# A nanobody against a DUF4358 domain, swap by swap

The starting nanobody sits on its target, a DUF4358 domain-containing protein from Planococcaceae, mainly through CDR3. That loop pairs backbone to backbone with a target strand and touches the loops and helices around it. All structures and outcomes here are computed predictions, not laboratory measurements.

Target: MAVTGYFLAAGCSPQESAAPPALLSAEEGRYSFLFIFEESTPIEETSTYTNEVLDKAMKKDLLYGSTITTQAEKFGLEVESYPVIVIMDSREIVLKAYSEKEALAFLEEQ

Starting nanobody: QVQLQESGGGLVQAGGSLRLSCAASGGTSSLRTMAWFRQAPGKAREFAAGIRLVTGSTDYEDSVKGRFTISRDNAKNTMYLQMNSLKPEDTAVYYCAATNDLILVFKIPPELFDYWGKGTQVTVSS

The two are predicted to dock like this:
Amino acid sequence: MAVTGYFLAAGCSPQESAAPPALLSAEEGRYSFLFIFEESTPIEETSTYTNEVLDKAMKKDLLYGSTITTQAEKFGLEVESYPVIVIMDSREIVLKAYSEKEALAFLEEQ
Amino acid sequence: QVQLQESGGGLVQAGGSLRLSCAASGGTSSLRTMAWFRQAPGKAREFAAGIRLVTGSTDYEDSVKGRFTISRDNAKNTMYLQMNSLKPEDTAVYYCAATNDLILVFKIPPELFDYWGKGTQVTVSS
């Protein structure tokens, strides 16, 4: 099955916010982060938002990698608002965080 | 539409050096990450070196670290790859790639890049 190649088992949903395969973590126990901002956002000005999350992930040895984008449609993701932090393990999206606090709380529990 | 053009490839003896250039044109003010990928015959296209255009920070594939240096001339929208101590296994087509996204992963897959050059051949003879 191509783009819609989902399981015949009744687990698949049409809303499937599947992780972009290129962004999945390649390392067990570590996460990949996709930070999505509005199209008009100067990426240079996003570091205040992203740094604390990435620093915490790095200090806890949870950081595989990160991508910061204003091209939401490039990755085929449905999100509720901007900015959003999409956290992925080796298989799937594990959290869409709509605040820095939410992402930090997730990382604290890991 | 961003266009990328590589130059500087050629034939060189093992131990020698080459400098590749990638000139970027057309809508380049939004570019944030550029990289060199390489593809040996019959192999997958693999990351070699990358640079983040605002900060200047760089990443290298382990096999080229210490031998290759990526850099950029801000005024000319041109990225360079200085390749020293070349080995026969460095023989490949080298591709310039660019994206508007800021990419911070160490194993950078080619699927993250939006714009590609046509490639330049580097051949290292033993």
């Amino acid at each position: 099955m191509a783009v819609t190649g989902y399981f015949l088992a009744a687990g698949c949903s049409p809303q499937e916010s599947a992780a972009p395969p290129a962004l999945l973590s390649a390392e067990e126990g570590r996460y990949s982060f996709l930070f999505i901002f509005e199209e008009s956002t100067p990426i240079e000005e996003t570091s205040t938002y992203t740094n604390e999350v990435l620093d915490k992930a790095m200090k806890k040895d949870l950081l595989y990698g990160s991508t910061i984008t204003t091209q939401a449609e490039k990755f085929g993701l449905e999100v509720e608002s901007y900015p959003v932090i999409v956290i992925m393990d080796s298989r799937e999206i594990v959290l869409k965080a709509y605040s820095e606090k939410e992402a930090l709380a997730f990382l604290e529990e890991q | 539409q961003v266009q990328l053009q590589e130059s500087g490839g050629g034939l060189v003896q093992a131990g020698g050096s080459l400098r590749l250039s990638c000139a970027a044109s057309g809508g380049t003010s939004s570019l944030r990450t550029m990289a060199w990928f390489r593809q040996a015959p019959g192999k997958a296209r693999e990351f070699a070196a990358g640079i983040r255009l605002v900060t200047g920070s760089t990443d290298y594939e382990d096999s080229v670290k210490g031998r290759f240096t990526i850099s950029r001339d801000n005024a000319k929208n041109t990225m360079y790859l200085q390749m020293n101590s070349l080995k026969p296994e460095d023989t490949a087509v080298y591709y310039c790639a660019a994206t508007n996204d800021l990419i911070l992963v160490f194993k950078i897959p080619p699927e993250l890049f939006d714009y590609w050059g046509k490639g330049t051949q580097v051949t290292v003879s033993s």

Numbering runs sequentially along each chain, not by an antibody scheme. Each step makes swaps in the incumbent, the best design so far, and is compared with it.

## The flanks of the paired strand

What do R32->I and L112->E do together? The nanobody's R32, in CDR1, forms a salt bridge with target E44, while L112 in CDR3 rests against target L23 and F75 and hydrogen-bonds to K74 through its backbone. Computed binding goes down. I32 meets target I43, and E112 hydrogen-bonds to T67, but the salt bridge and the F75 contact are gone. Either loss may matter.

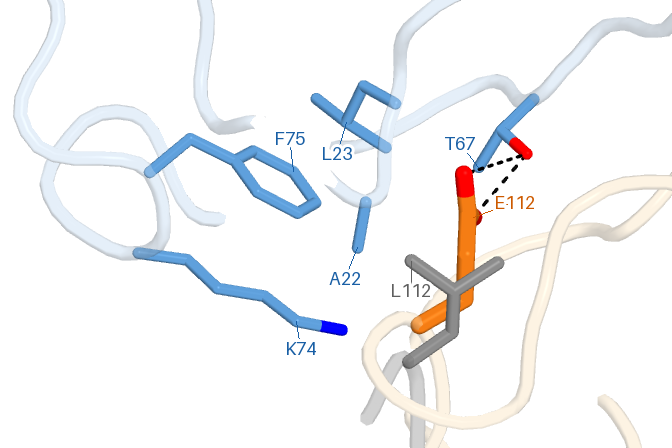
L112->E near target L23, T67 and F75, with the old side chain gray, the new one orange and target residues blue. The close-ups each come from a single predicted structure, whose polar contacts are dashed; a bond that most other predictions lack is treated as absent in the text.

What about L102->G with L112->G? L102 lies against target I43 and I68 and pairs with the I68 backbone, while L112 covers L23 and F75. The design ranks far lower and has no reliable modelled placement. Glycine probably both removes nonpolar surface and loosens the loop.

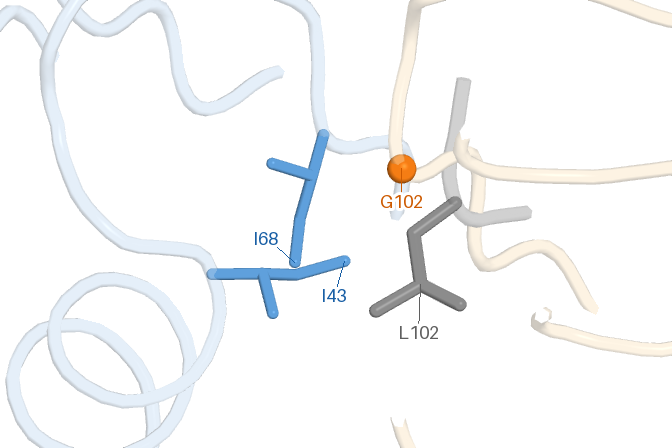
L102->G beside target I43 and I68.

How do R32->Y and L112->V fare, replacing the partners of target E44 and of L23 and F75? Predicted affinity is lower. Y32 touches I43 and hydrogen-bonds to E44, without the charge pairing. V112 keeps only the backbone bond to K74, so valine seems too short for the nonpolar patch, though either swap could be responsible.

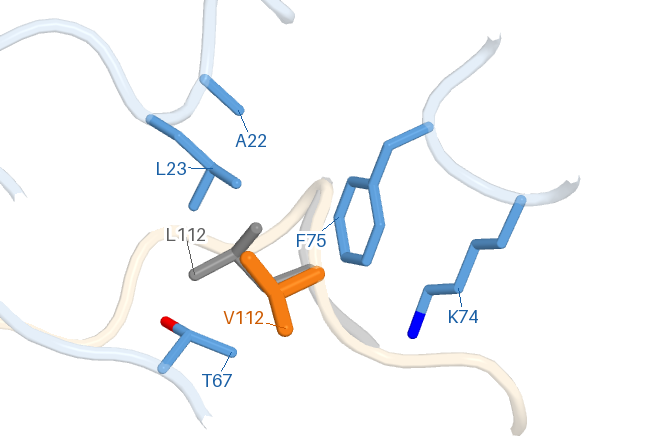
L112->V near target L23, K74 and F75.

## Around target Q71 and K74

What follows from D101->W? The aspartate hydrogen-bonds to target T69 and Q71 and forms a salt bridge with K74. The swap is predicted to impair binding severely. Tryptophan spreads over target L34, T67, T69, K74 and F75 and still bonds to T69, but the nanobody's T99 and D114 lose their hydrogen bonds to K74 and Q71. Added surface apparently cannot replace a charged network.

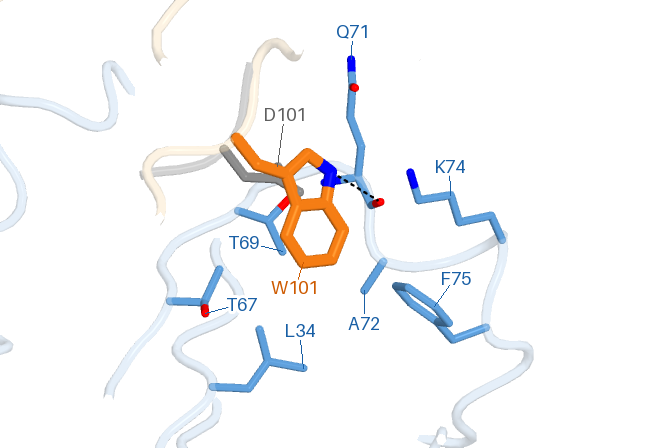
D101->W among target T69, Q71, K74 and F75.

What happens with T99->S and L102->I? T99 hydrogen-bonds to target K74, and L102 touches I43 and I68. Computed binding is about unchanged. S99 only grazes K74, and I102 keeps the I43 contact and backbone pairing but no longer leans on I68. The lost contacts look dispensable.

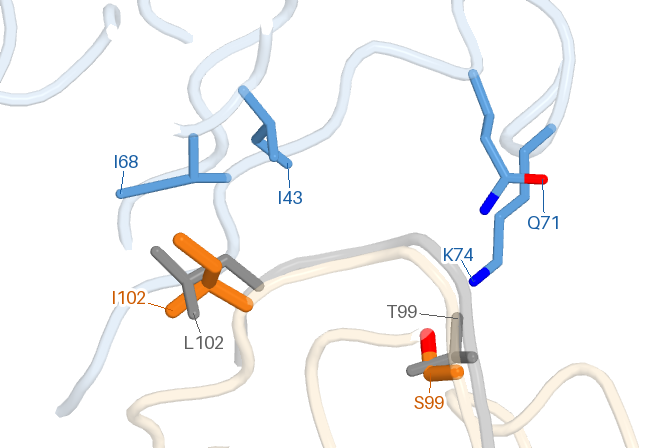
L102->I and T99->S with target I43, I68, Q71 and K74.

And D114->P? This aspartate also hydrogen-bonds to target Q71 and pairs with the charge of K74. The design ranks lower. Proline makes no lasting contact, and the nanobody's T99, D101 and L112 each lose a hydrogen bond to Q71 or K74. D114 probably helps organize this polar cluster, although proline's rigidity may contribute too.

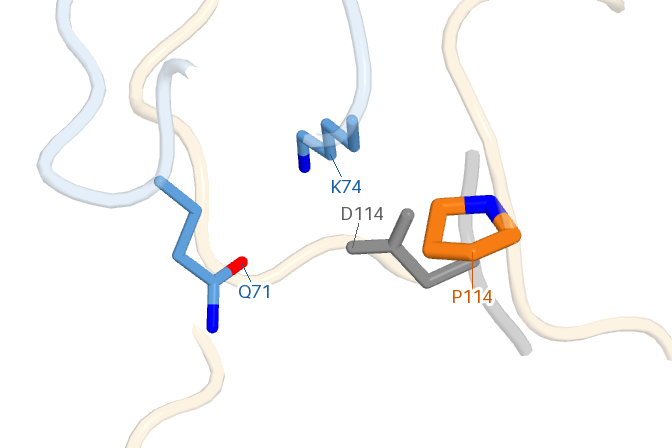
D114->P beside target Q71 and K74.

Where do T99->R, N100->I and P109->L lead? T99 bonds to target K74, N100 brushes I43 and Q71, and P109 rests on A22. Predicted affinity is far lower, and the complex cannot be modelled with confidence. An arginine beside K74 could repel it, but the three swaps cannot be separated.

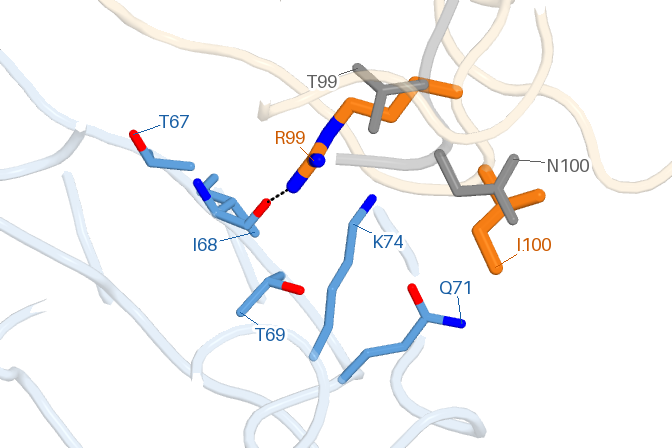
T99->R and N100->I near target T69, Q71 and K74.

What comes of R32->E, D101->L and L112->F? The old residues pair with target E44, pair with K74, and cover L23 and F75, respectively. Computed binding drops sharply, leaving no dependable structure. Two salt bridges become impossible and an acid may now face E44, a plausible but untested explanation.

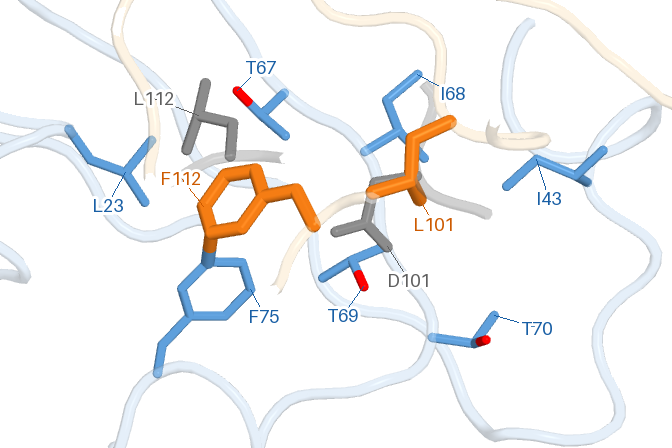
D101->L and L112->F near target L23, T67, T69 and F75.

## Along the target strand

What changes with L102->Y and V105->S? L102 lies against target I43 and I68, and V105 against G65 and S66. The design ranks about level with the incumbent. Y102 keeps leucine's contacts, S105 only skims the strand, and the nanobody's R32 and V54 let go of target E44. Position 102 seems to have room for a ring, and the E44 contacts appear optional here.

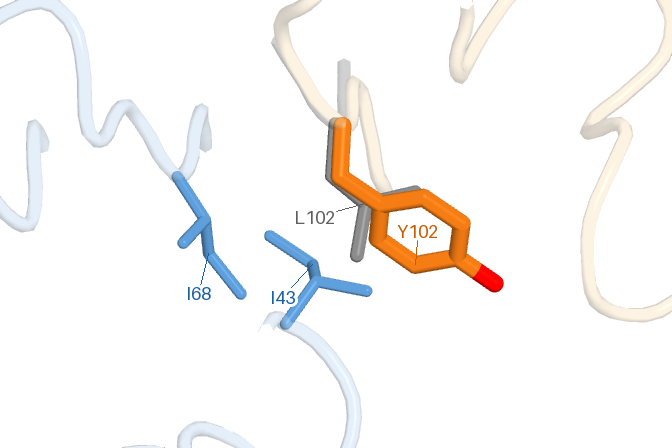
L102->Y beside target I43 and I68.

What does V105->Y do on its own? Valine touches only target G65 and S66. Computed binding goes up, and this design becomes the incumbent. Tyrosine keeps both contacts and hydrogen-bonds to the backbone of target L23, while the nanobody's L104 stops leaning on S66. Glycine has no side chain, so G65 likely offers a surface that a flat ring covers better than valine.

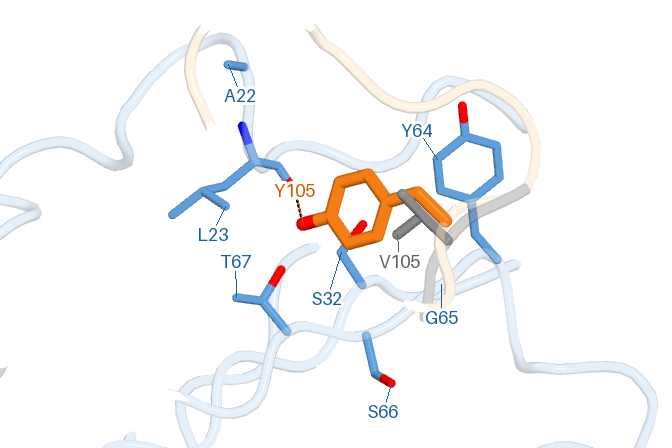
V105->Y with target L23, G65 and S66.

How about L102->I with L104->V? These leucines pair with the backbones of target I68 and S66, and L102 also touches I43 and I68 from the side. The pair is predicted to improve binding and is carried forward. Both backbone bonds persist, I102 keeps I43, and Y105 gains a hydrogen bond to target T67. Beta-branched residues favor extended backbones and may steady the pairing, though neither swap is tested alone.

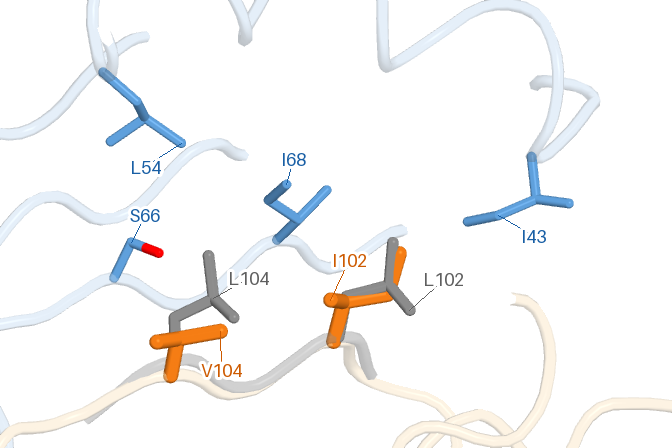
L102->I and L104->V with target I43, S66 and I68.

What is the effect of D101->S? In the incumbent, D101 lies against target T67 and T69, hydrogen-bonds to T69 and Q71, and forms a salt bridge with K74. Predicted affinity is much lower. Serine holds only T69, and the nanobody's D114 loses Q71 as well. Since small and bulky neutral replacements both cost heavily, the carboxylate is probably what counts.

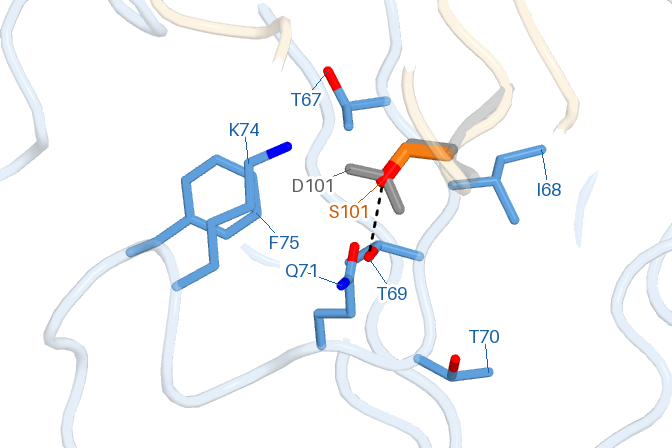
D101->S near target T69, Q71 and K74.

## Around target A22, L23 and Y64

What results from T99->S, F106->N and K107->P? T99 bonds to target K74, F106 lies on Y64 and pairs with its backbone, and K107 brushes Y64. The design ranks higher and takes over as incumbent. All three new residues touch the target only lightly, but Y105 now nestles against target L23 and S32, bonding to the L23 backbone instead of T67. A reshaped loop may seat the ring better, though no single swap can be credited.

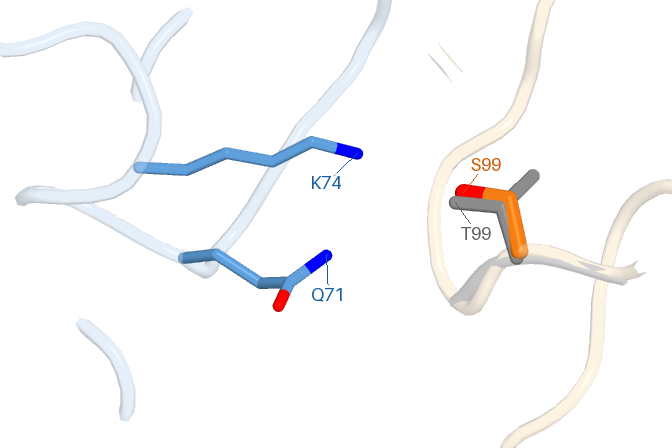
T99->S beside target Q71 and K74.

What does L112->W bring? Leucine covers target L23 and F75 and bonds to K74 through its backbone. Computed binding falls steeply. Tryptophan retains all of this and adds T67, but Y105 no longer rests against L23. The larger ring may crowd a patch that the two nanobody residues share.

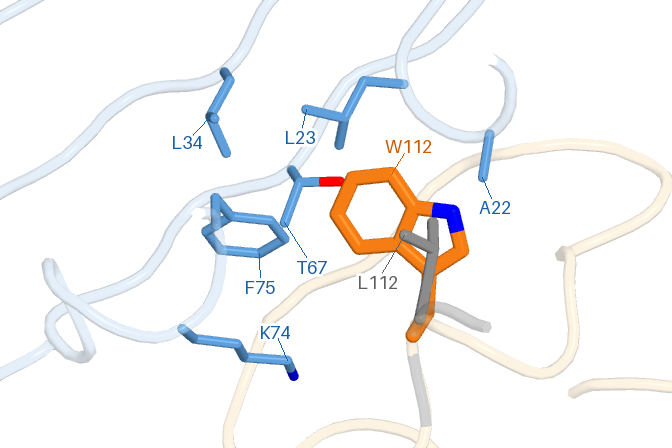
L112->W among target L23, T67, K74 and F75.

How do Y105->K and P109->V compare? Y105 bonds to the target L23 backbone and covers L23, S32, Y64, G65 and S66, while P109 rests on A22. The design ranks much lower. V109 still touches A22, but K105 merely skims target L63 through S66. Losing the ring is a likely cause, though losing proline's stiffness could also matter.

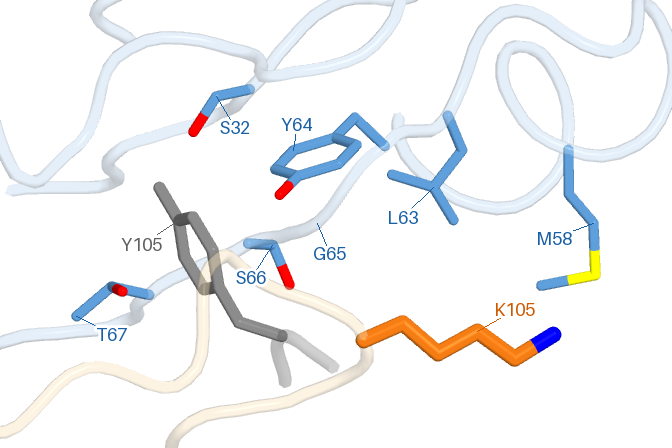
Y105->K near target Y64, G65 and S66.

And Y105->F, which removes the hydroxyl from the ring lying between target L23 and the strand? Predicted affinity stays about the same, and the incumbent remains. Phenylalanine gives up the hydrogen bond and the target S32 contact but still covers L23, Y64, G65 and S66. The ring therefore seems to matter more than its hydroxyl.

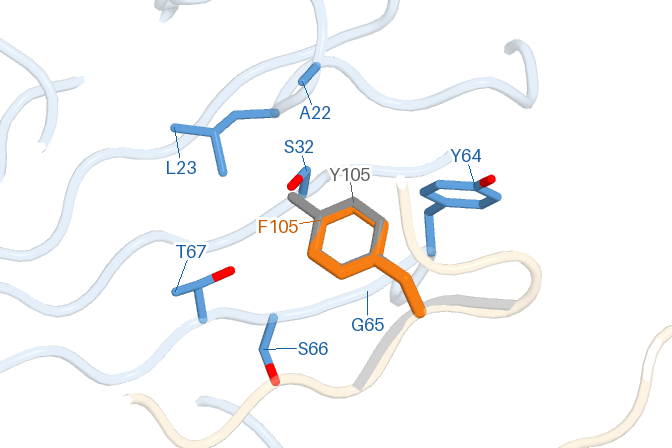
Y105->F with target L23, S32, G65 and S66.

What happens with P107->F and P109->L? P107 grazes target Y64, and P109 sits on A22. The pair is predicted to impair binding badly. F107 takes over the patch formed by target L23, S32, Y64, G65 and S66, while Y105 leaves L23 and S32 for L63, and L109 scarcely reaches A22. Without its prolines the loop apparently rearranges, with two rings competing for one site.

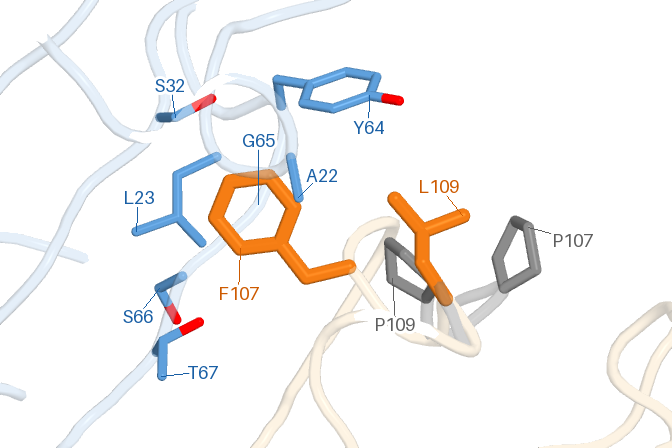
P107->F and P109->L near target A22, L23 and Y64, with the old binder laid onto the new pose.

## What this target wants from a binder

The best design carries T99->S, L102->I, L104->V, V105->Y, F106->N and K107->P. It ranks far higher than the start, and its interface is predicted with confidence.

Final nanobody: QVQLQESGGGLVQAGGSLRLSCAASGGTSSLRTMAWFRQAPGKAREFAAGIRLVTGSTDYEDSVKGRFTISRDNAKNTMYLQMNSLKPEDTAVYYCAASNDIIVYNPIPPELFDYWGKGTQVTVSS

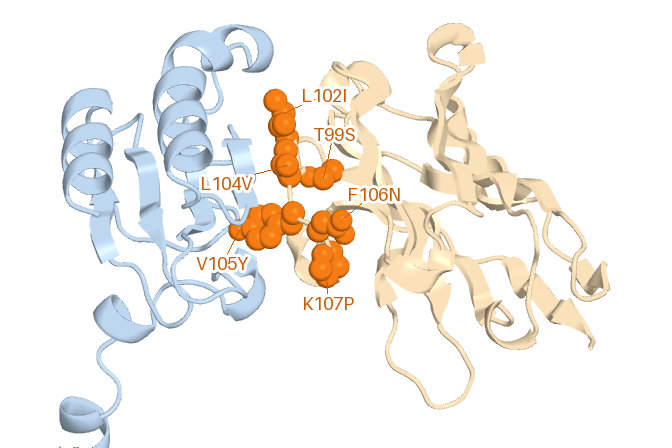
The whole final complex, with the target pale blue, the binder pale orange and side chains that differ from the start as orange spheres.

The predictions favor a CDR3 that pairs with the backbone of target S66 and I68 through positions 104 and 102, where valine and isoleucine serve well. On one side they favor aspartates at 101 and 114 facing target Q71 and K74, with 101 especially sensitive. On the other they favor an aromatic ring at 105, tyrosine or phenylalanine, over target G65 and against L23, with leucine at 112 covering L23 and F75.

The nanobody's R32 pairs with target E44, though that bridge can lapse at little apparent cost. The prolines at 107 and 109 look worth keeping, but were only changed alongside other swaps. The predictions argue against neutral residues at 101, proline at 114, tryptophan at 112 and probably a second ring competing with 105. More contact alone does not raise computed affinity when it disturbs the neighbors.